# Nanobody changes at a helical site on a transposase

How should a binder cover a helical surface where small and greasy side chains lie beside long, positively charged ones? Burying the former is favorable, while burying the latter costs hydration that polar partners must repay. The target posing this problem is a Mutator family transposase from Lactobacillales, possibly just one domain of it, and the binder is a nanobody (VHH). All structures here are computational predictions, and all outcomes come from scoring their interfaces, with nothing measured.

Target sequence: MPQENNASWSTLLDKLQNQGIQQVSLVVTDGFKGLEQIISQAYPLAKQQCCLIHISRNLASKVKRADRAVILGQFKMIYRAENLEMAVQALEDFLAEWKLKYRKVMESLEKTDNLLTFYQFPYQIWHSMYSTNLIESLNKEIKH

Starting nanobody: EVQLVESGGGLVQAGGSLRLSCVASGITLDDDLLAWYRQPPGNERDWVATISFAYRKYADSVKGRFTVSRDNAKNTLYLQMNSLEPEDTATYYCWDEDARIWGQGTLVTVSS

Folding the sequences together gives this model.
């Protein structure tokens, strides 16, 4: 993927607003530092969601091969839960299980804002959070 | 055409074993979240087991007796059922959560 930085994202958001995109309900990001504030300034009413695919890849890269398939499987159960309450419980169990072995990784995930934001939206959009077709999902959420 | 086709059901005595298969066509199972459900006669469809990558989870009623597995080379999900009890009598369905597709079901009857 191309490199992201705050200046590039600010420029893109300025271009979108100048092209008439004034209202956005949900934005999916890879959690790049400072991006959440830039988005909040450009679209103060938008909800933000971390890219689950990016987080999954980060988890896979930071754990031992022997644990990778179990950890990715458990993470998938979190974002494929039936509802937010079950997802939160699954996330808490996941963090508790792996915190002693992967303290830094689990602490980073625990502090990740906007991990489960999409559960606040209708079930019909949840599929888009797990798929590589994020652009199609964002287009559906643009009302103007 | 995308479909899931279960097989391996039948009549078995209590204490016996069966292995169910669910073969996918028109899609690849890959890393899909897969599950087995069962519907006892006259009852609602109940969750039995889930496999997510290498993580496996089971309903309390089948823990220790049933094992879910997958073979991606054969594009197949399995359910090994051991120590079967009459209460395990049901139509068994496979479910692919990612594709949102049910199989047609395979009947398992466990006699006393």
């Amino acid at each position: 993927m191309p490199q992201e930085n705050n200046a590039s994202w600010s420029t893109l958001l300025d271009k979108l607003q100048n092209q008439g995109i004034q209202q956005v309900s949900l934005v999916v990001t890879d959690g790049f530092k400072g991006l959440e504030q830039i988005i909040s300034q450009a679209y103060p009413l938008a909800k933000q969601q971390c890219c689950l695919i990016h987080i999954s890849r980060n988890l896979a890269s930071k754990v031992k091969r022997a644990d990778r398939a179990v950890i990715l499987g458990q993470f998938k159960m979190i974002y494929r839960a039936e509802n937010l309450e079950m997802a939160v419980q699954a996330l808490e169990d996941f963090l508790a299980e792996w915190k002693l072995k992967y303290r830094k990784v689990m602490e980073s995930l625990e502090k990740t804002d906007n991990l489960l934001t999409f559960y606040q939206f209708p079930y019909q959009i949840w599929h888009s959070m797990y798929s590589t077709n994020l652009i199609e999902s964002l287009n559906k959420e643009i009302k103007h | 055409e995308v479909q899931l086709v279960e097989s391996g059901g039948g009549l078995v005595q209590a204490g016996g074993s069966l292995r169910l298969s669910c073969v996918a066509s028109g899609i690849t199972l890959d890393d899909d979240l897969l599950a087995w459900y069962r519907q006892p006669p006259g009852n609602e469809r109940d969750w039995v087991a889930t496999i997510s990558f290498a993580y496996r989870k089971y309903a309390d009623s089948v823990k220790g007796r049933f094992t879910v597995s997958r073979d991606n080379a054969k594009n197949t999900l399995y359910l090994q059922m051991n120590s079967l009890e009459p209460e395990d009598t049901a139509t068994y369905y496979c479910w692919d959560e990612d594709a949102r597709i049910w199989g047609q079901g395979t009947l398992v009857t466990v006699s006393s």

Numbering is sequential along each chain and follows no antibody scheme. All changes are in the nanobody.

At the start, the nanobody's CDR2 residues Ser52, Phe53, Ala54 and Tyr55 lie along the target between Ala69 and Met77. In CDR1, the Asp31 backbone hydrogen-bonds to target Lys76, while Leu33 touches target Lys76, Met77 and Arg80. CDR3 offers Glu97 and Asp98 to the target's positive charges, and Arg100 to target Tyr123.

## Variant 1

p.Ser52Ala + p.Ala54Val + p.Arg100Tyr is far inferior to the starting design by the score. No reliable pose emerges, so explanations rest on the old contacts. Ala52 lacks the hydroxyl that bonds to the backbone of target Gly73, Val54 adds bulk beside target Ala69, and Tyr100 replaces a hydrogen-bond partner of target Tyr123. Any of these could contribute.

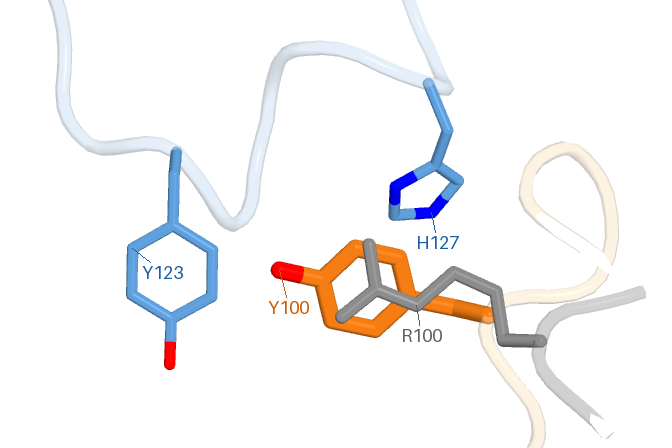
p.Arg100Tyr with target Tyr123 and His127; close-ups show old side chains in gray, new ones in orange and target residues in blue. Here and below, any dashes link polar atoms that lie close in one sampled model; the description keeps to bonds found in a majority of the models.

## Variant 2

p.Phe53Tyr + p.Asp98Leu + p.Arg100Lys is predicted to be strongly deleterious. The model cannot place this binder with confidence. Leucine cannot reproduce the salt bridges from Asp98 to target Lys76 and Arg80, a plausible cost, though the added ring hydroxyl and shorter basic side chain are not tested separately.

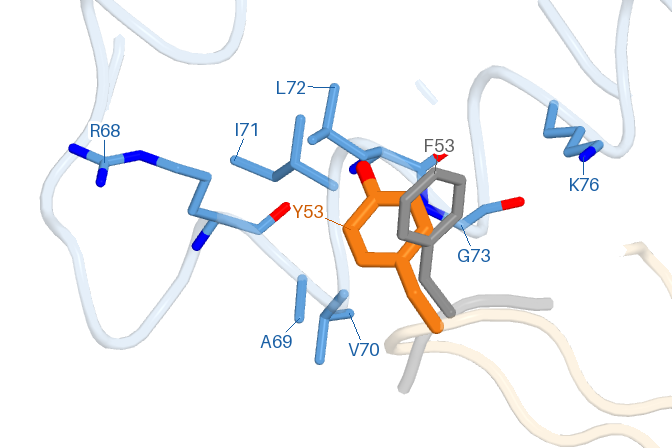
p.Phe53Tyr, overlaid on the earlier pose, near target Ala69, Leu72, Gly73 and Lys76.

## Variant 3

With p.Ser52Glu + p.Ala54Asp + p.Tyr55Leu, predicted affinity falls sharply. The pose is unresolved. Acids replace small residues that face target Gly73 and Ala69, which offer no countercharge, and the ring covering target Gly73, Gln74 and Met77 disappears. Burying unpaired charge may be part of the penalty.

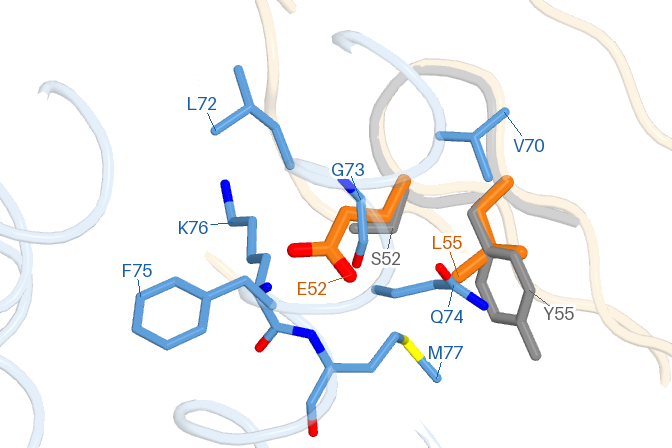
p.Ser52Glu + p.Tyr55Leu, overlaid on the earlier pose, near target Gly73, Gln74 and Met77.

## Variant 4

p.Asp30Glu + p.Phe53Tyr + p.Glu97Gln is expected to help, and becomes the running best. Binder position 30 makes no lasting contact in either form. Tyr53 keeps target Leu72 and Gly73 but leaves Ala69 and Lys76. Gln97 gives up the salt bridge to target Arg80 and hydrogen-bonds to that residue's backbone.

Elsewhere, binder Ala54 and Tyr55 gain target Val70, and Asp98 packs against Arg80. Binder Leu33 loses target Arg80, and Ser52 loses Met77. The loops may be settling into a better fit, but no single change can take the credit.

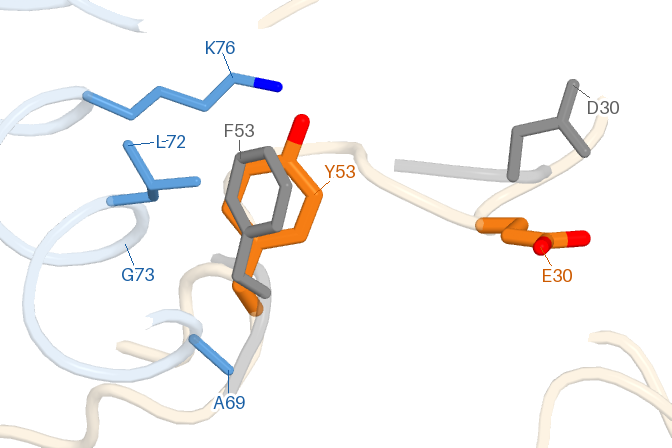
p.Phe53Tyr + p.Asp30Glu with target Ala69, Leu72, Gly73 and Lys76.

## Variant 5

p.Leu33Gln + p.Ala54Asn + p.Tyr55Gly is predicted to weaken binding greatly. No dependable complex results. Amides replace the nonpolar groups touching target Met77, Ala69 and Val70, while glycine removes the broad ring at binder position 55. Together, these probably strip away much of the hydrophobic contact.

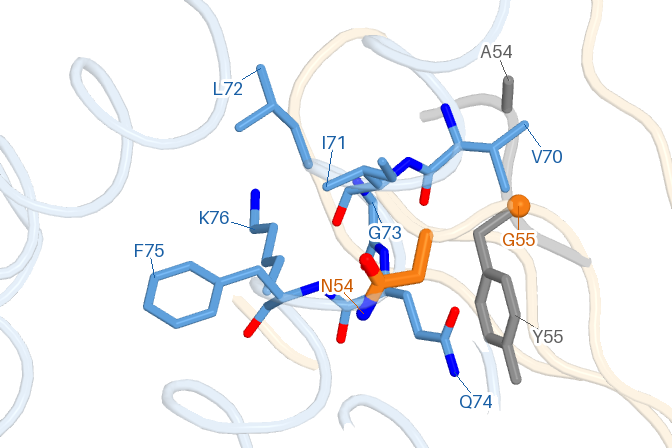
p.Tyr55Gly + p.Ala54Asn, overlaid on the earlier pose, near target Val70, Gly73 and Gln74.

## Variant 6

By the score, p.Leu33Arg + p.Ser52Asn + p.Tyr55His is far inferior to the running best. Its placement is uncertain. Arg33 would put charge where leucine meets target Met77, Asn52 brings a larger polar group to target Gly73, and His55 offers a smaller, more polar ring. This largely nonpolar patch may suit them poorly.

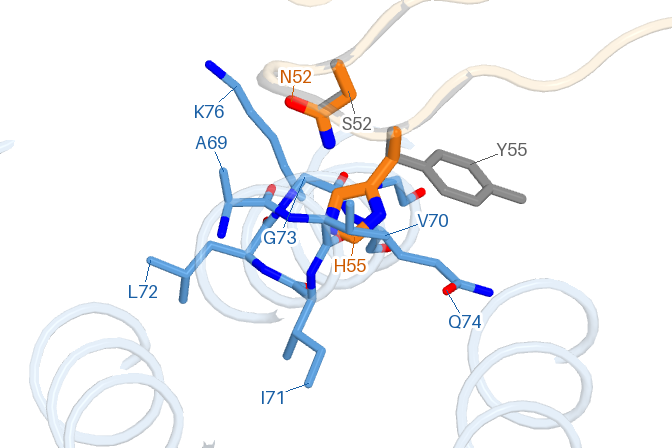
p.Tyr55His + p.Ser52Asn, overlaid on the earlier pose, near target Val70, Gly73, Gln74 and Met77.

## Variant 7

p.Ser52Val is predicted to strengthen binding, and is carried forward in the running best. Serine hydrogen-bonds to the backbone of target Gly73 and packs against that residue. Valine forfeits the bond but touches target Gly73, Lys76 and Met77.

Because this change stands alone, the gain belongs to it. Glycine leaves room on a helix surface, and a compact branched side chain apparently fills that room more profitably than a hydroxyl does.

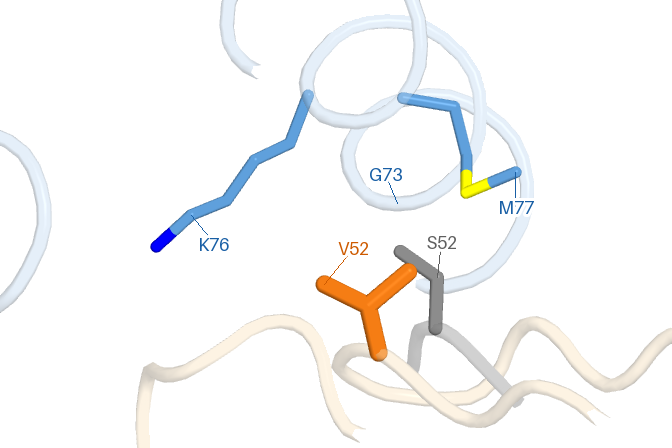
p.Ser52Val with target Gly73, Lys76 and Met77.

## Variant 8

p.Asp31Ser + p.Leu33Pro + p.Ala54Ile is expected to hurt badly. The prediction settles on no convincing pose. Proline may distort CDR1 where Leu33 meets target Met77, and isoleucine may crowd target Ala69 and Val70. Binder residue 31 bonds to target Lys76 through its backbone, which serine could in principle still do.

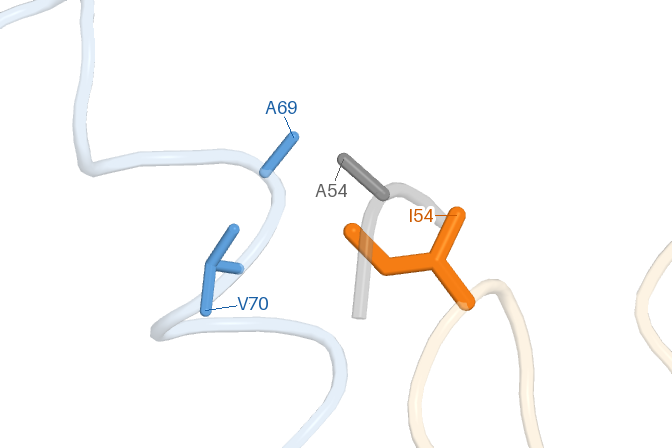
p.Ala54Ile with target Ala69 and Val70.

## Variant 9

Predicted affinity falls steeply with p.Leu33Arg + p.Gln97His + p.Arg100Asp. The new contacts cannot be read reliably. Arg33 would bring positive charge near target Lys76 and Arg80, His97 may miss glutamine's bond to the Arg80 backbone, and Asp100 may be too short to reach target Tyr123.

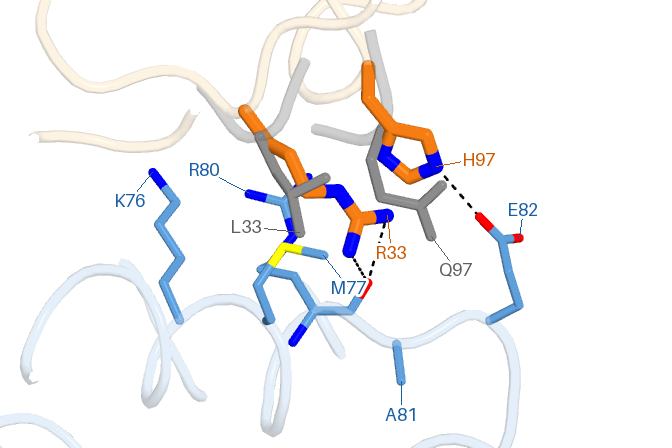
p.Leu33Arg + p.Gln97His with target Lys76, Met77 and Arg80.

## Variant 10

p.Asp31Arg + p.Tyr53Leu + p.Lys57Arg is predicted to be highly deleterious. Arg31 retains the backbone bond to target Lys76. Leu53 keeps target Leu72 and Gly73 and trades Lys76 for Ala69, while Arg57 loses a marginal contact with target Asp93. Binder Gln97 gains packing on target Arg80 as Asp98 loses it, and Tyr55 leaves target Val70.

These modest shifts do not explain so large a drop. The missing ring or the charge reversal near target Lys76 may matter.

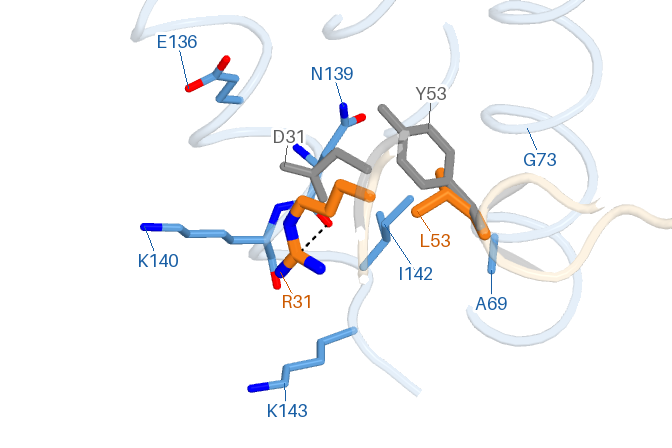
p.Tyr53Leu + p.Asp31Arg with target Ala69, Gly73, Glu136, Asn139 and Lys143.

## Variant 11

p.Asp32Phe + p.Leu33Arg + p.Asp98Lys is expected to hurt severely. No trustworthy arrangement is found. Binder Asp32 only grazes target Lys76, but Asp98 forms salt bridges with target Lys76 and Arg80. Removing both acids and adding two bases probably turns attraction into repulsion.

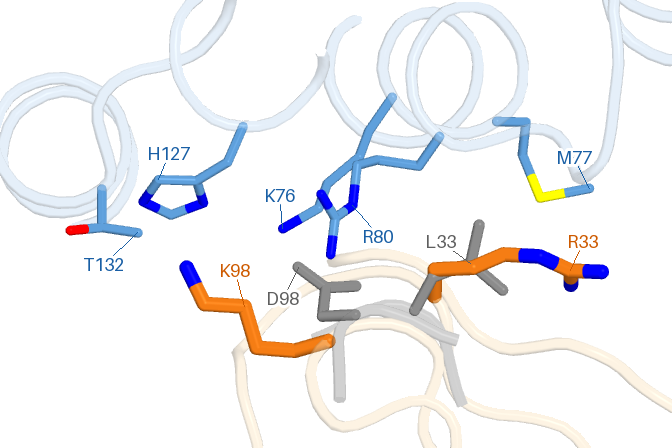
p.Leu33Arg + p.Asp98Lys, overlaid on the earlier pose, near target Lys76, Met77 and Arg80.

## Variant 12

p.Glu30Asp + p.Tyr53Phe + p.Ala54Gly is inferior to the running best by the score. Binder position 30 still has no stable partner, and Phe53 touches target Leu72, Gly73 and Lys76 just as tyrosine does. Gly54 exchanges packing on target Ala69 and Val70 for a backbone-to-backbone hydrogen bond with Ala69. The contacts do not reveal which change is costly.

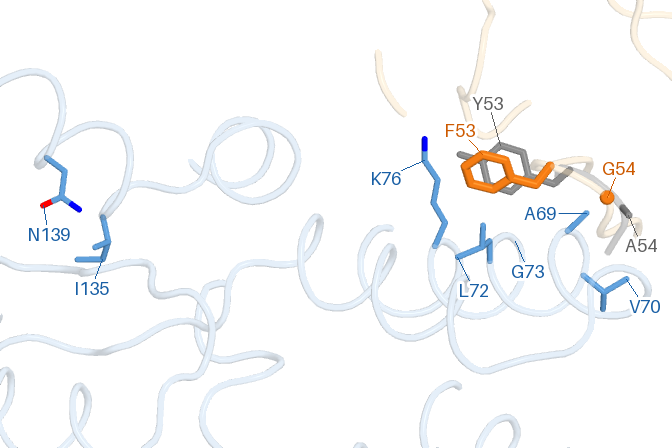
p.Tyr53Phe + p.Ala54Gly with target Ala69, Val70, Leu72, Gly73 and Lys76.

## Variant 13

p.Glu30Asp + p.Leu33Gln + p.Tyr53Phe is predicted to weaken binding substantially. Asp30 stays out of steady contact. Phe53 adds target Ala69, while binder Ala54 loses target Val70. Gln33 merely brushes target Lys76, Met77 and Arg80, where leucine packs on Met77. Losing that hydrophobic contact may explain why this drop exceeds that of variant 12, although position 54 also differs.

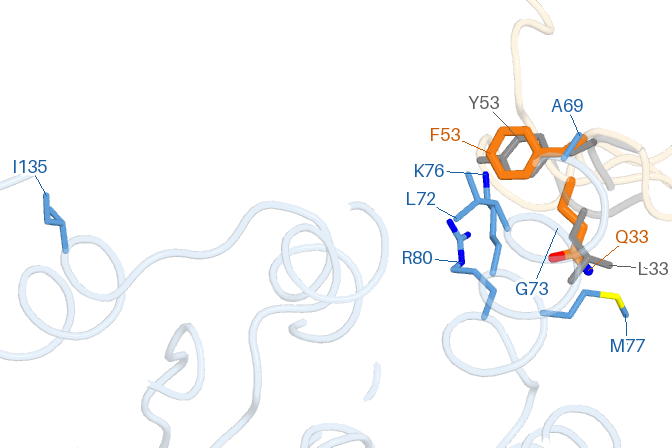
p.Tyr53Phe + p.Leu33Gln with target Ala69, Leu72, Gly73, Lys76, Met77 and Arg80.

## Variant 14

For p.Asp31Leu + p.Val52Trp + p.Arg100Met, predicted affinity falls a long way. The binder has no well-defined position. Tryptophan is probably too large for valine's space against target Gly73, Lys76 and Met77. The variant also removes an acid near target Lys76 and the arginine resting on target Tyr123, so bulk is only one suspect.

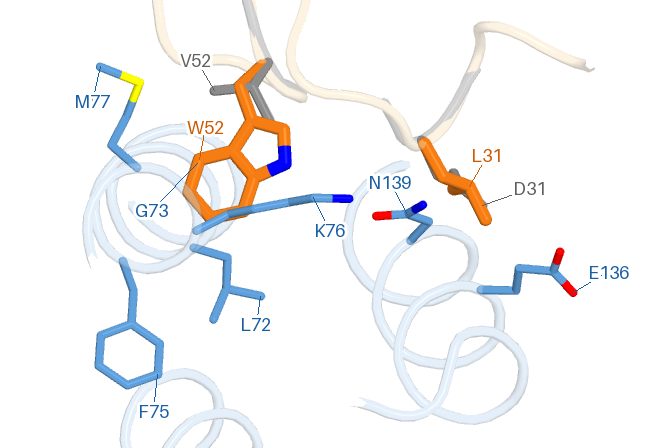
p.Val52Trp + p.Asp31Leu, overlaid on the earlier pose, near target Gly73, Lys76 and Met77.

## Variant 15

p.Asp98Met alone is predicted to be strongly deleterious. Aspartate forms salt bridges with target Lys76 and Arg80, packs on Arg80 and bonds to it through the binder backbone. Methionine scarcely reaches Arg80, and a new hydrogen bond from binder Gln97 to that arginine does not compensate. The negative charge appears important, consistent with the losses in variants carrying Leu98 or Lys98.

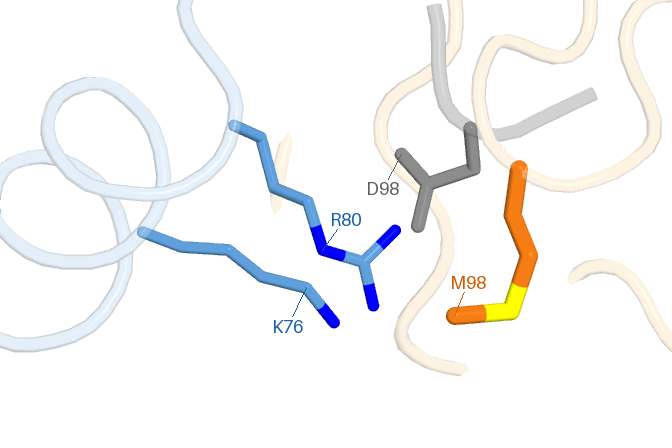
p.Asp98Met with target Lys76 and Arg80.

## Variant 16

p.Leu33Ile + p.Ala54Gly + p.Ala99Asn is superior by the score and becomes the running best. Where leucine packs only on target Met77, Ile33 also reaches Lys76 and Arg80. Gly54 again swaps packing on target Ala69 and Val70 for a backbone bond with Ala69. Binder position 99 has no persistent contact before or after, and Tyr53 loses target Lys76.

Broader packing by isoleucine is a plausible source of the gain, but it is not isolated. Gly54 also occurs in the inferior variant 12, so its own effect remains unclear.

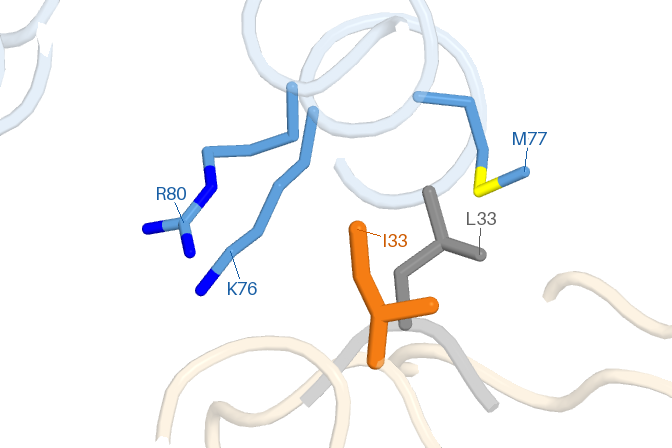
p.Leu33Ile with target Lys76, Met77 and Arg80.

## What the predictions favor

Variant 16 is the best design overall. It carries p.Asp30Glu + p.Leu33Ile + p.Ser52Val + p.Phe53Tyr + p.Ala54Gly + p.Glu97Gln + p.Ala99Asn and is far superior to the start by the score, though its modelled interface is only moderately confident.

Final nanobody: EVQLVESGGGLVQAGGSLRLSCVASGITLEDDILAWYRQPPGNERDWVATIVYGYRKYADSVKGRFTVSRDNAKNTLYLQMNSLEPEDTATYYCWDQDNRIWGQGTLVTVSS

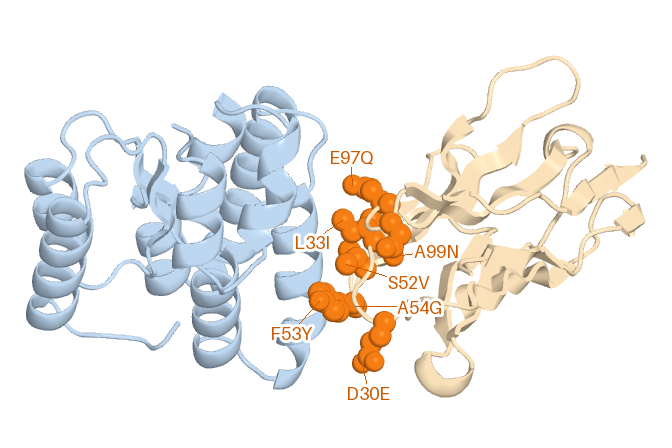
The whole final complex, with the target in pale blue, the binder in pale orange and side chains that differ from the start as orange spheres.

The clearest preferences, each supported by a single change, are a compact hydrophobic valine at binder position 52, against target Gly73, Lys76 and Met77, and an aspartate at 98, pairing with target Lys76 and Arg80.

Combined changes give more tentative guidance. The predictions favor a branched nonpolar residue at binder position 33 over target Met77, and tyrosines at 53 and 55 covering the helix around target Gly73. Binder position 54, beside target Ala69, appears to need glycine or alanine. Neutral Gln97 can bond to the backbone of target Arg80, while the Asp31 backbone holds target Lys76 and Thr50 packs on target Met77.

The predictions argue against polar residues or proline at binder position 33, very bulky or charged groups at 52, anything larger than alanine at 54, and loss of the tyrosine at 55. They also disfavor adding positive charge near target Lys76 and Arg80 or removing the acid that pairs with them.